User: Which surface of the target does this minibinder cover? The target is a DUF3515 family protein from a Streptosporangiales bacterium.

Target sequence: MCGCARTPEVSPPRPTGQAASACRALADRLPARVSDEERRETDPSSPFTAAWGDPPITVRCGVRKPAQLTPTAMLFTVDDVDWLPLPQDSDAPTRFYAVERRAYVEVVVPAEHAPASDALVDLGKAIAATIPKDPG

Starting binder: MFKLKVFKKGDEYEVIISLKRPPLKVSFRGPNFTEKQIKKQLKLALNAIQKFLKKNKVKKEVDFEFFWKMFKKQ

Computed backbone of the complex, before any changes:
């Protein structure tokens, strides 16, 4: 009614076992605001998806290991969360995967919500508290 | 007082930026960094540090050139 964009369509991942348990715990800890944007419902509704703002910053918990996570990938760490920023050769990456943990978490930050690091800082404590490291 | 340190472990380099009060640590790591790659990672780090300082209501003025000069002294 307020002229907001329609509900974000975010495809839910299908994690199992310990990854699913960790992602459900993350869902309970996700902040009400990310990059000063308000949380929104996603379509379909899922504990494995979340969104903030318009265009939406999105979270997908329990995605498959990203193909770009190779031995030569550069990782960025804040709040004890290791992030794979994509594209790897970009000044302003828009897609980040939390890695080295029991579940992979995808965060997409549209360019309108730059700097993307704001979202990573706002999400980092929740991820660290709910998804244990996987020393693989 | 910010510190910037560069470590090498095996085939990886790690650049760690830290502050003691309030405590914060931001880092990036990977194989052989080019100067271009280091600048890109320092920009991500700066943005994260500025967000952290704002969130903790800390008045410290930092910019890209500050950390770039610290890196070059390594």
């Amino acid at each position: 009614m307020c002229g907001c964009a329609r509900t974000p369509e975010v495809s839910p991942p299908r994690p199992t076992g310990q990854a699913a348990s960790a992602c459900r715990a993350l869902a309970d800890r996700l902040p009400a605001r990310v990059s000063d944007e308000e949380r929104r419902e996603t379509d379909p509704s899922s504990p494995f998806t979340a969104a903030w703002g318009d265009p939406p910053i999105t979270v997908r918990c329990g995605v498959r290991k990203p193909a770009q996570l190779t031995p030569t990938a550069m990782l960025f760490t804040v709040d004890d969360v290791d992030w794979l920023p994509l594209p790897q050769d970009s000044d302003a990456p828009t897609r980040f995967y939390a890695v080295e943990r029991r579940a992979y978490v995808e965060v997409v930050v549209p360019a309108e919500h730059a700097p993307a690091s704001d979202a990573l800082v706002d999400l980092g404590k929740a991820i660290a508290a709910t998804i244990p490291k996987d020393p693989g | 007082m910010f510190k910037l340190k560069v470590f090498k472990k095996g085939d990886e380099y790690e650049v760690i930026i830290s502050l003691k009060r309030p405590p914060l640590k931001v880092s990036f790591r990977g194989p052989n960094f080019t100067e271009k790659q280091i600048k890109k990672q320092l920009k991500l780090a700066l943005n994260a540090i500025q967000k952290f300082l704002k969130k903790n209501k800390v008045k410290k003025e930092v910019d890209f050139e500050f950390f770039w000069k610290m890196f070059k002294k390594q």

Model: It covers an exposed strand, nearby loops and part of a helix. The binder's third strand pairs with the target strand around Leu75, Phe76 and Thr77, while its first helix reaches across to target Asp118, Val121 and Asp122. All structures here are predicted, and the binding outcomes are computed from them rather than measured.

User: I only have budget for variants predicted to improve binding. Does K25R qualify?

Model: It doesn't; predicted binding is flat. At this spot in the binder's third strand, lysine and arginine both only graze target Thr77, Val78 and Asp79. The starting design remains the current lead.

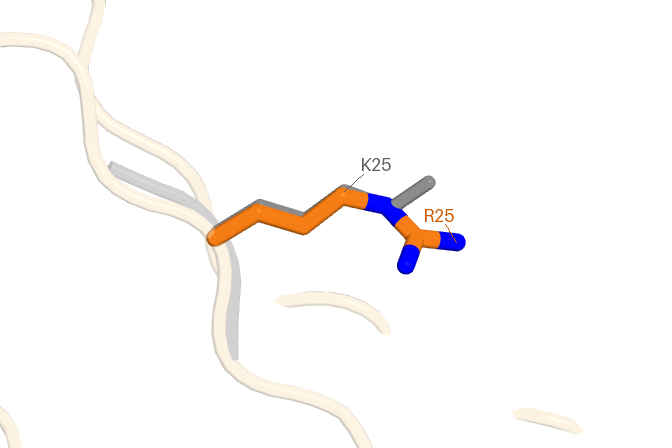
K25R is shown with the old side chain gray and the new one orange; target residues, blue in these close-ups, are too distant to appear. Dashes in these pictures mark polar contacts in a single prediction; only those that persist from model to model count as bonds in the text.

User: Is the F28Y+F33Y variant expected to bind worse?

Model: Yes, far worse. In the current lead, Phe28 in the binder's strand rests on target Phe76, and Phe33 in the following loop meets target Met74. Added hydroxyls may suit these greasy contacts poorly, but the variant cannot be placed reliably, and neither substitution can be blamed alone.

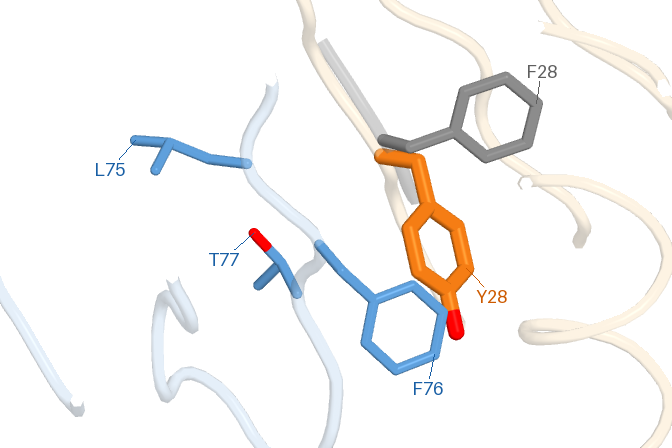
F28Y is overlaid on the earlier pose beside target Leu75, Phe76 and Thr77.

User: Is predicted binding preserved, improved, or reduced following R29N?

Model: Greatly reduced. Binder Arg29 pairs backbones with target Leu75 and lies against it, hydrogen-bonds to Thr77 and forms a salt bridge with Asp82. Short, neutral asparagine probably cannot replace those side-chain interactions, though the variant's binding position is uncertain.

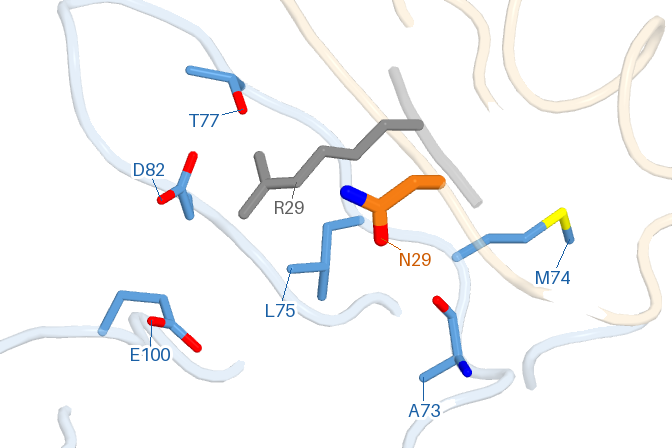
R29N is overlaid on the earlier pose near target Leu75, Thr77 and Asp82.

User: Does Q37D+N47M reduce binding?

Model: Yes, predicted binding falls sharply. Both positions lie in the binder's first helix, where residue 37 still touches target Met74 and residue 47 still touches target Pro115. These contacts don't explain the loss.

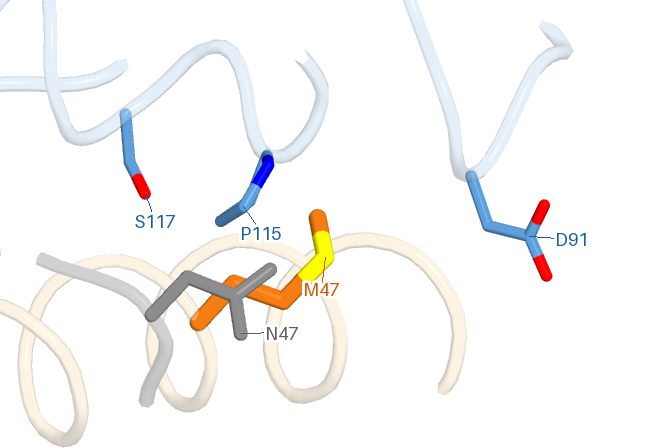
N47M is shown with target Asp91, Pro115 and Ser117.

User: Does R29M+K51E qualify for my budget?

Model: It doesn't; predicted binding drops steeply. The substitutions remove the positive charges that pair binder Arg29 with target Asp82 and the binder helix's Lys51 with target Asp122. That is a plausible cause, but no dependable model of the complex emerges to support it.

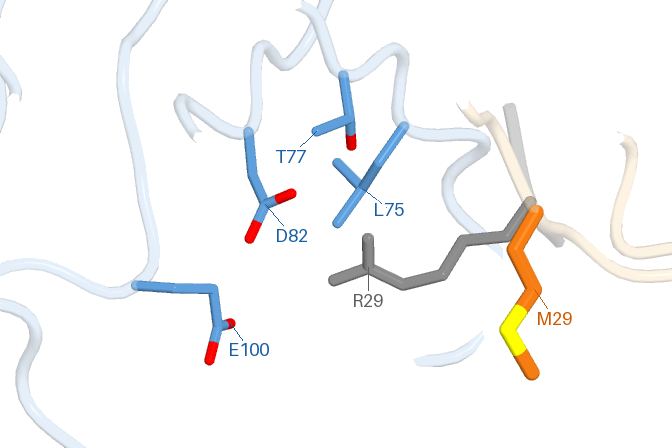
R29M is overlaid on the earlier pose near target Leu75, Thr77 and Asp82.

User: Is the S27M variant going to bind worse?

Model: Yes, far worse in the prediction. Binder Ser27 makes a backbone hydrogen bond with target Thr77 within the paired strands. A larger side chain might disturb that pairing, but the variant's placement is too uncertain to tell.

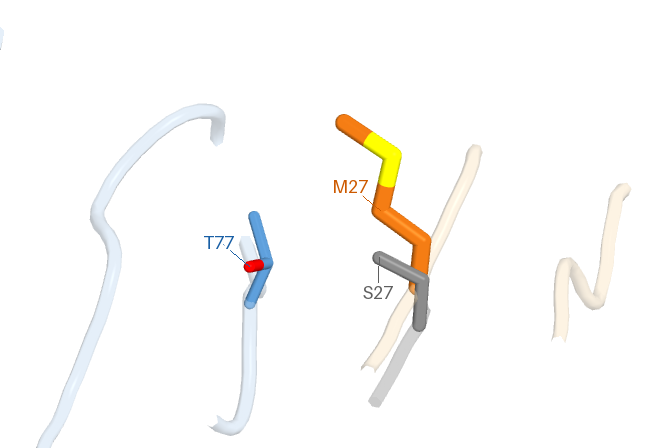
S27M is overlaid on the earlier pose beside target Thr77.

User: Does G30P+P31V preserve, improve, or reduce binding?

Model: It greatly reduces predicted binding. At the end of the binder's third strand, Gly30 skims target Ala73 and Met74, and Pro31 leans on target Thr72. Moving the rigid proline into a glycine position may distort the backbone, although there is no trustworthy bound structure to check.

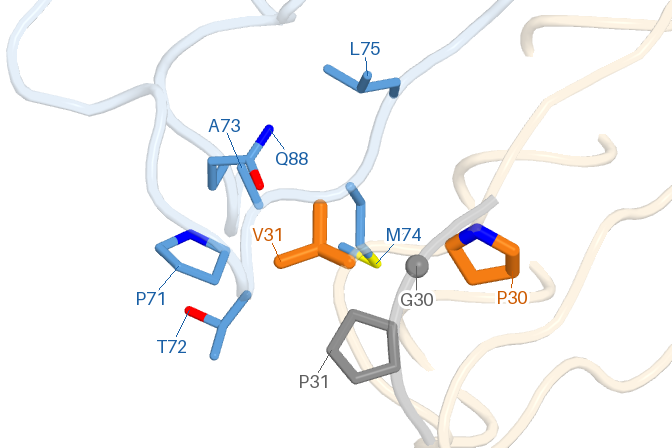
G30P+P31V is overlaid on the earlier pose near target Thr72, Ala73 and Met74.

User: Does P31S reduce binding?

Model: Yes, it is predicted to. Binder Ser31 keeps proline's contact with target Thr72 and adds a hydrogen bond to its backbone, but binder Phe33 loses target Met74. Proline may help hold the adjoining loop in place.

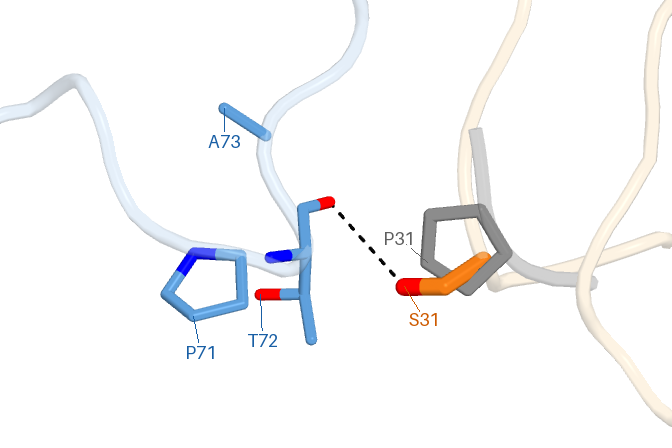
P31S is shown with target Pro71, Thr72 and Ala73.

User: Does Q41N+L44M earn a place in my budget?

Model: It does; predicted binding goes up. In the binder's helix, Gln41 only brushes the target, whereas Asn41 settles against target Met74. Binder Met44 keeps leucine's packing with target Phe76 and Pro93, though here it lacks the Pro85 contact and the backbone hydrogen bond to Ser117.

Nearby, binder Lys40 moves its hydrogen bond from the backbone of target Asp89 to that of Gln88, while binder Val26 and Gln37 lose target Val78 and Met74, respectively. The helix may sit more comfortably overall, but neither substitution can take sole credit. Both carry forward in the current lead.

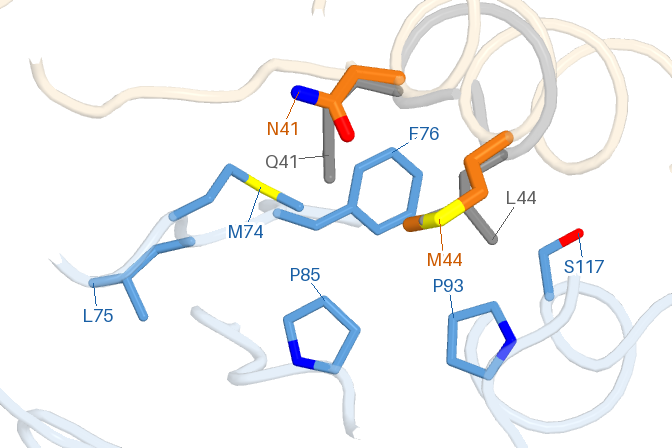
Q41N+L44M is shown with target Met74, Phe76, Pro85 and Pro93.

User: Is F33R, added to that lead, expected to bind worse?

Model: Yes, worse. The binder's loop trades packing against target Met74 for a hydrogen bond to the backbone of target Thr72. Although binder Val26 regains target Val78, the result suggests that nonpolar cover on the methionine is worth more.

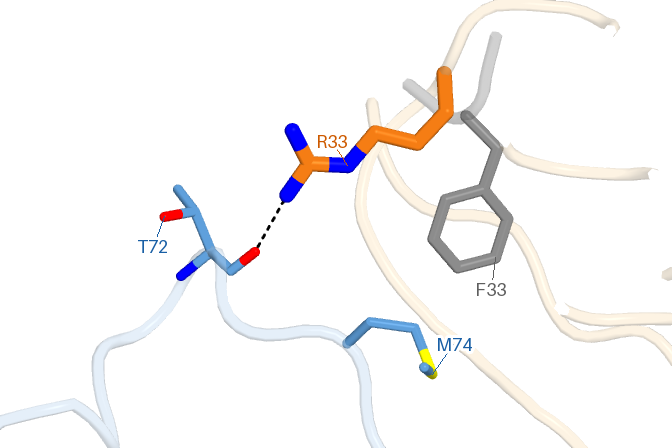
F33R is shown with target Thr72 and Met74.

User: Is predicted binding preserved, improved, or reduced following K55E?

Model: Preserved. Lys55 in the binder's helix forms a salt bridge with target Asp122, and glutamate puts a like charge there instead. That would ordinarily be unfavorable, so this pairing seems to contribute little. The current lead keeps Lys55.

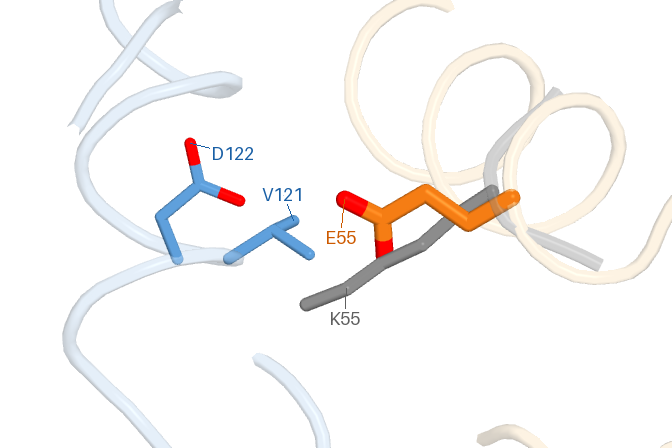
K55E is shown with target Val121 and Asp122.

User: Does V26T reduce binding?

Model: Yes, by a large predicted margin. Val26 in the binder's strand sits against target Phe76. Threonine is similar in size but polar, and hydrogen-bonds to the backbone of target Thr77 instead. Binder Phe52 also loses target Val78. The new bond apparently cannot repay the lost hydrophobic packing.

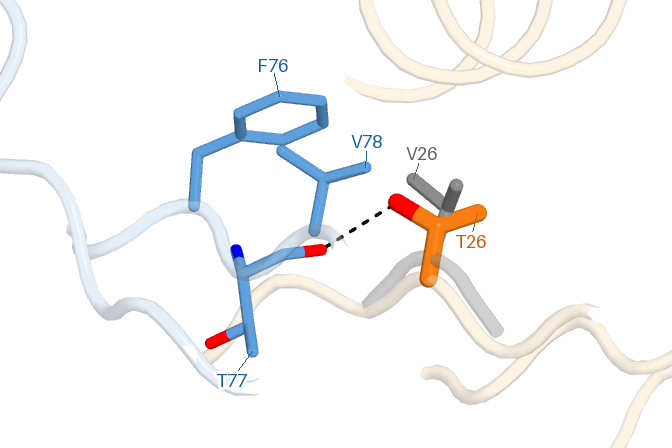
V26T is shown with target Phe76, Thr77 and Val78.

User: Does K51E on its own qualify as an improvement?

Model: It doesn't; predicted binding goes far down. Binder Lys51 lies along target Asp118 and Val121 and pairs with Asp122. Glutamate touches target Pro115 and Asp118, losing the salt bridge and bringing negative charges together. Binder Phe52 also loses target Val78 and Val121.

Binder Ala48 gains contact with target Phe76, and binder Lys55 a salt bridge with target Asp118, but repulsion and lost packing appear to outweigh them.

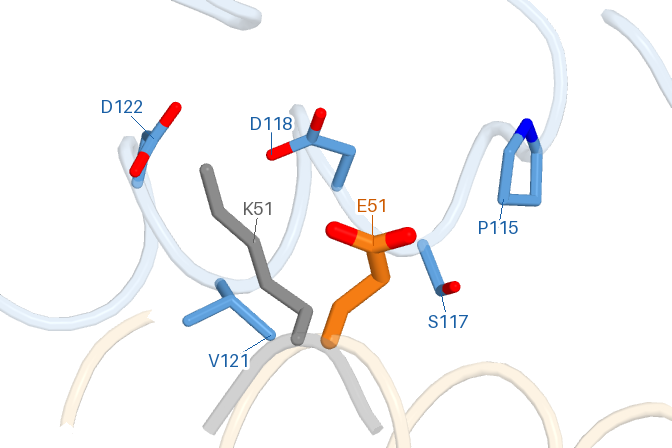
K51E is shown with target Pro115, Asp118, Val121 and Asp122.

User: Is the N47H variant predicted to bind worse?

Model: No, about equally. Histidine on the binder's helix rests against target Pro115 just as asparagine does, suggesting some room for variation. The current lead keeps Asn47.

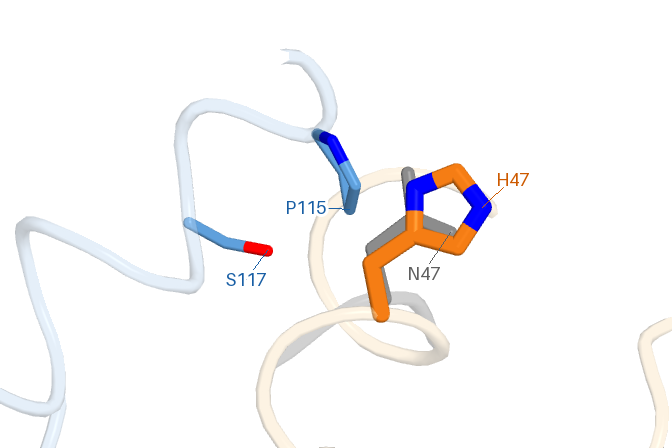
N47H is shown with target Pro115 and Ser117.

User: Following K51Y, is predicted binding preserved, improved, or reduced?

Model: Improved. Binder Tyr51 retains the contacts with target Asp118 and Val121, and replaces the salt bridge to Asp122 with packing and a hydrogen bond. Binder Ala45 gains target Phe76, while binder Phe52 loses target Val78.

A positive charge thus seems unnecessary here. Tyrosine plausibly offers a broad surface and a hydrogen-bond donor without glutamate's repulsion. K51Y joins Q41N+L44M in the current lead.

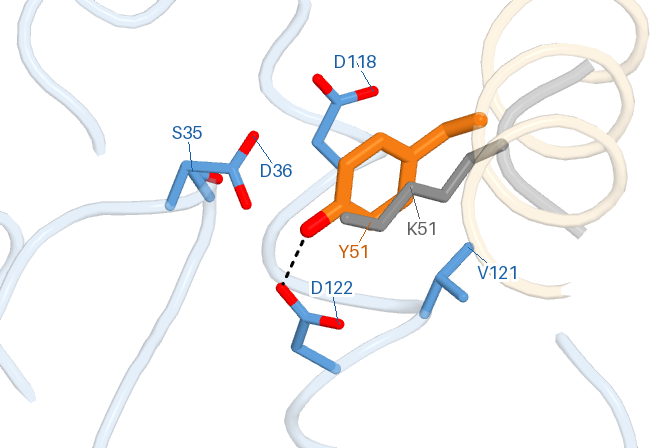
K51Y is shown with target Asp118, Val121 and Asp122.

User: Does F33L+Q74N reduce binding?

Model: No, predicted binding holds. Binder Leu33 covers target Met74 as phenylalanine does, which fits a preference for nonpolar side chains, aromatic or otherwise. The binder's own residue 74, its last, makes no lasting target contact in either form. Neither substitution is kept.

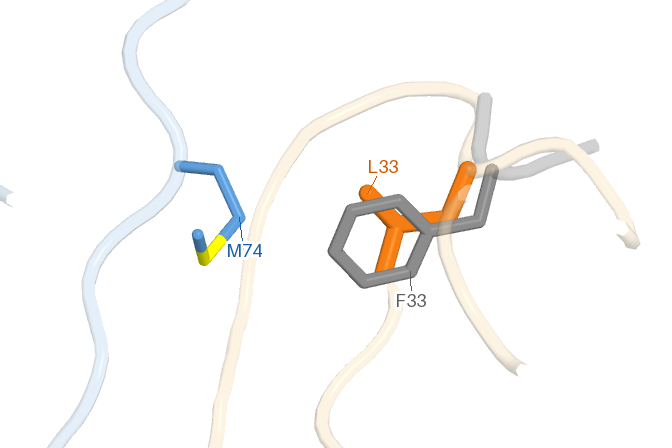
F33L is shown with target Met74.

User: Would V26A qualify for my budget?

Model: It wouldn't; predicted binding goes down. Alanine loses valine's contact with target Phe76 and only grazes Thr77. Binder Lys25 also loses its backbone hydrogen bonding to target Asp79, and binder Met44 leaves target Pro93. Together with V26T, this suggests that the position needs both bulk and nonpolar character.

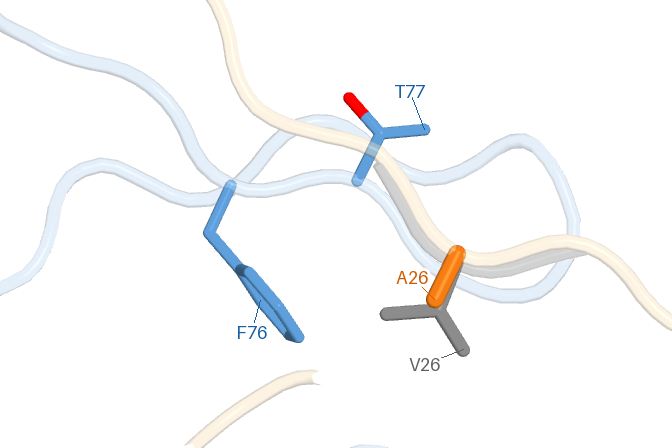
V26A is shown with target Phe76 and Thr77.

User: Is the M1L+E14T variant expected to bind worse?

Model: No, about equally. These positions, at the binder's N-terminus and in its second strand, have no persistent target contact before or after. Elsewhere, binder Lys40 gains a hydrogen bond to the backbone of target Ser90, and binder Met44 loses target Pro93. The current lead is unchanged.

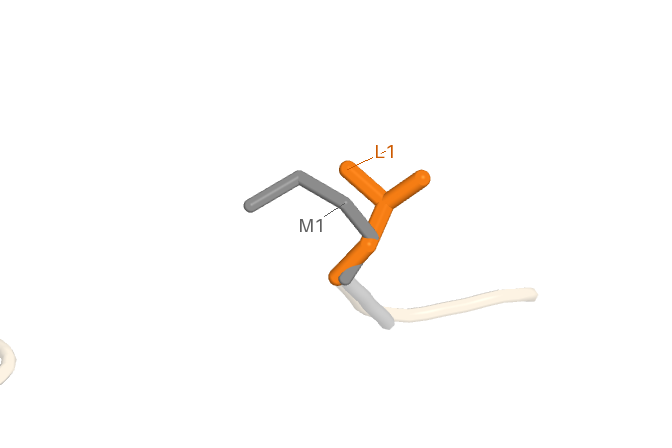
M1L is shown with no target residue near enough to draw.

User: Which design is best overall?

Model: The one carrying Q41N+L44M+K51Y. It is predicted to bind far better than the start, with a confidently modelled interface.

Final binder: MFKLKVFKKGDEYEVIISLKRPPLKVSFRGPNFTEKQIKKNLKMALNAIQYFLKKNKVKKEVDFEFFWKMFKKQ

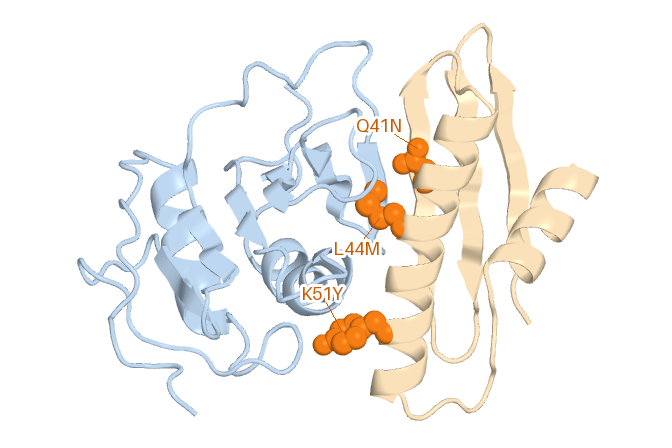
The final complex has the target in pale blue and the binder in pale orange, with the side chains changed by Q41N+L44M+K51Y as orange spheres.

User: What does this target want from a binder?

Model: The predictions favor a strand whose backbone, at binder positions 25, 27 and 29, pairs with target Asp79, Thr77 and Leu75. Along it, they favor keeping the small Ser27, the rigid Pro31 and the long, positive Arg29, which reaches target Asp82.

They also favor nonpolar cover for target Phe76, supplied by binder Val26, Phe28 and Met44, and for target Met74, supplied by phenylalanine or leucine at binder position 33. Binder Asn41 and Met44 are supported only as a pair. Against the target's acidic helix, tyrosine does best among the residues tried at binder position 51, while binder positions 25, 47 and 55 tolerate the single substitutions tried.

The predictions argue against a negative charge at binder position 51, a bulky residue at 27, losing the arginine at 29, or a smaller or polar residue at 26. At binder positions 26, 31 and 33, gaining a hydrogen bond while losing hydrophobic packing goes with weaker predicted binding.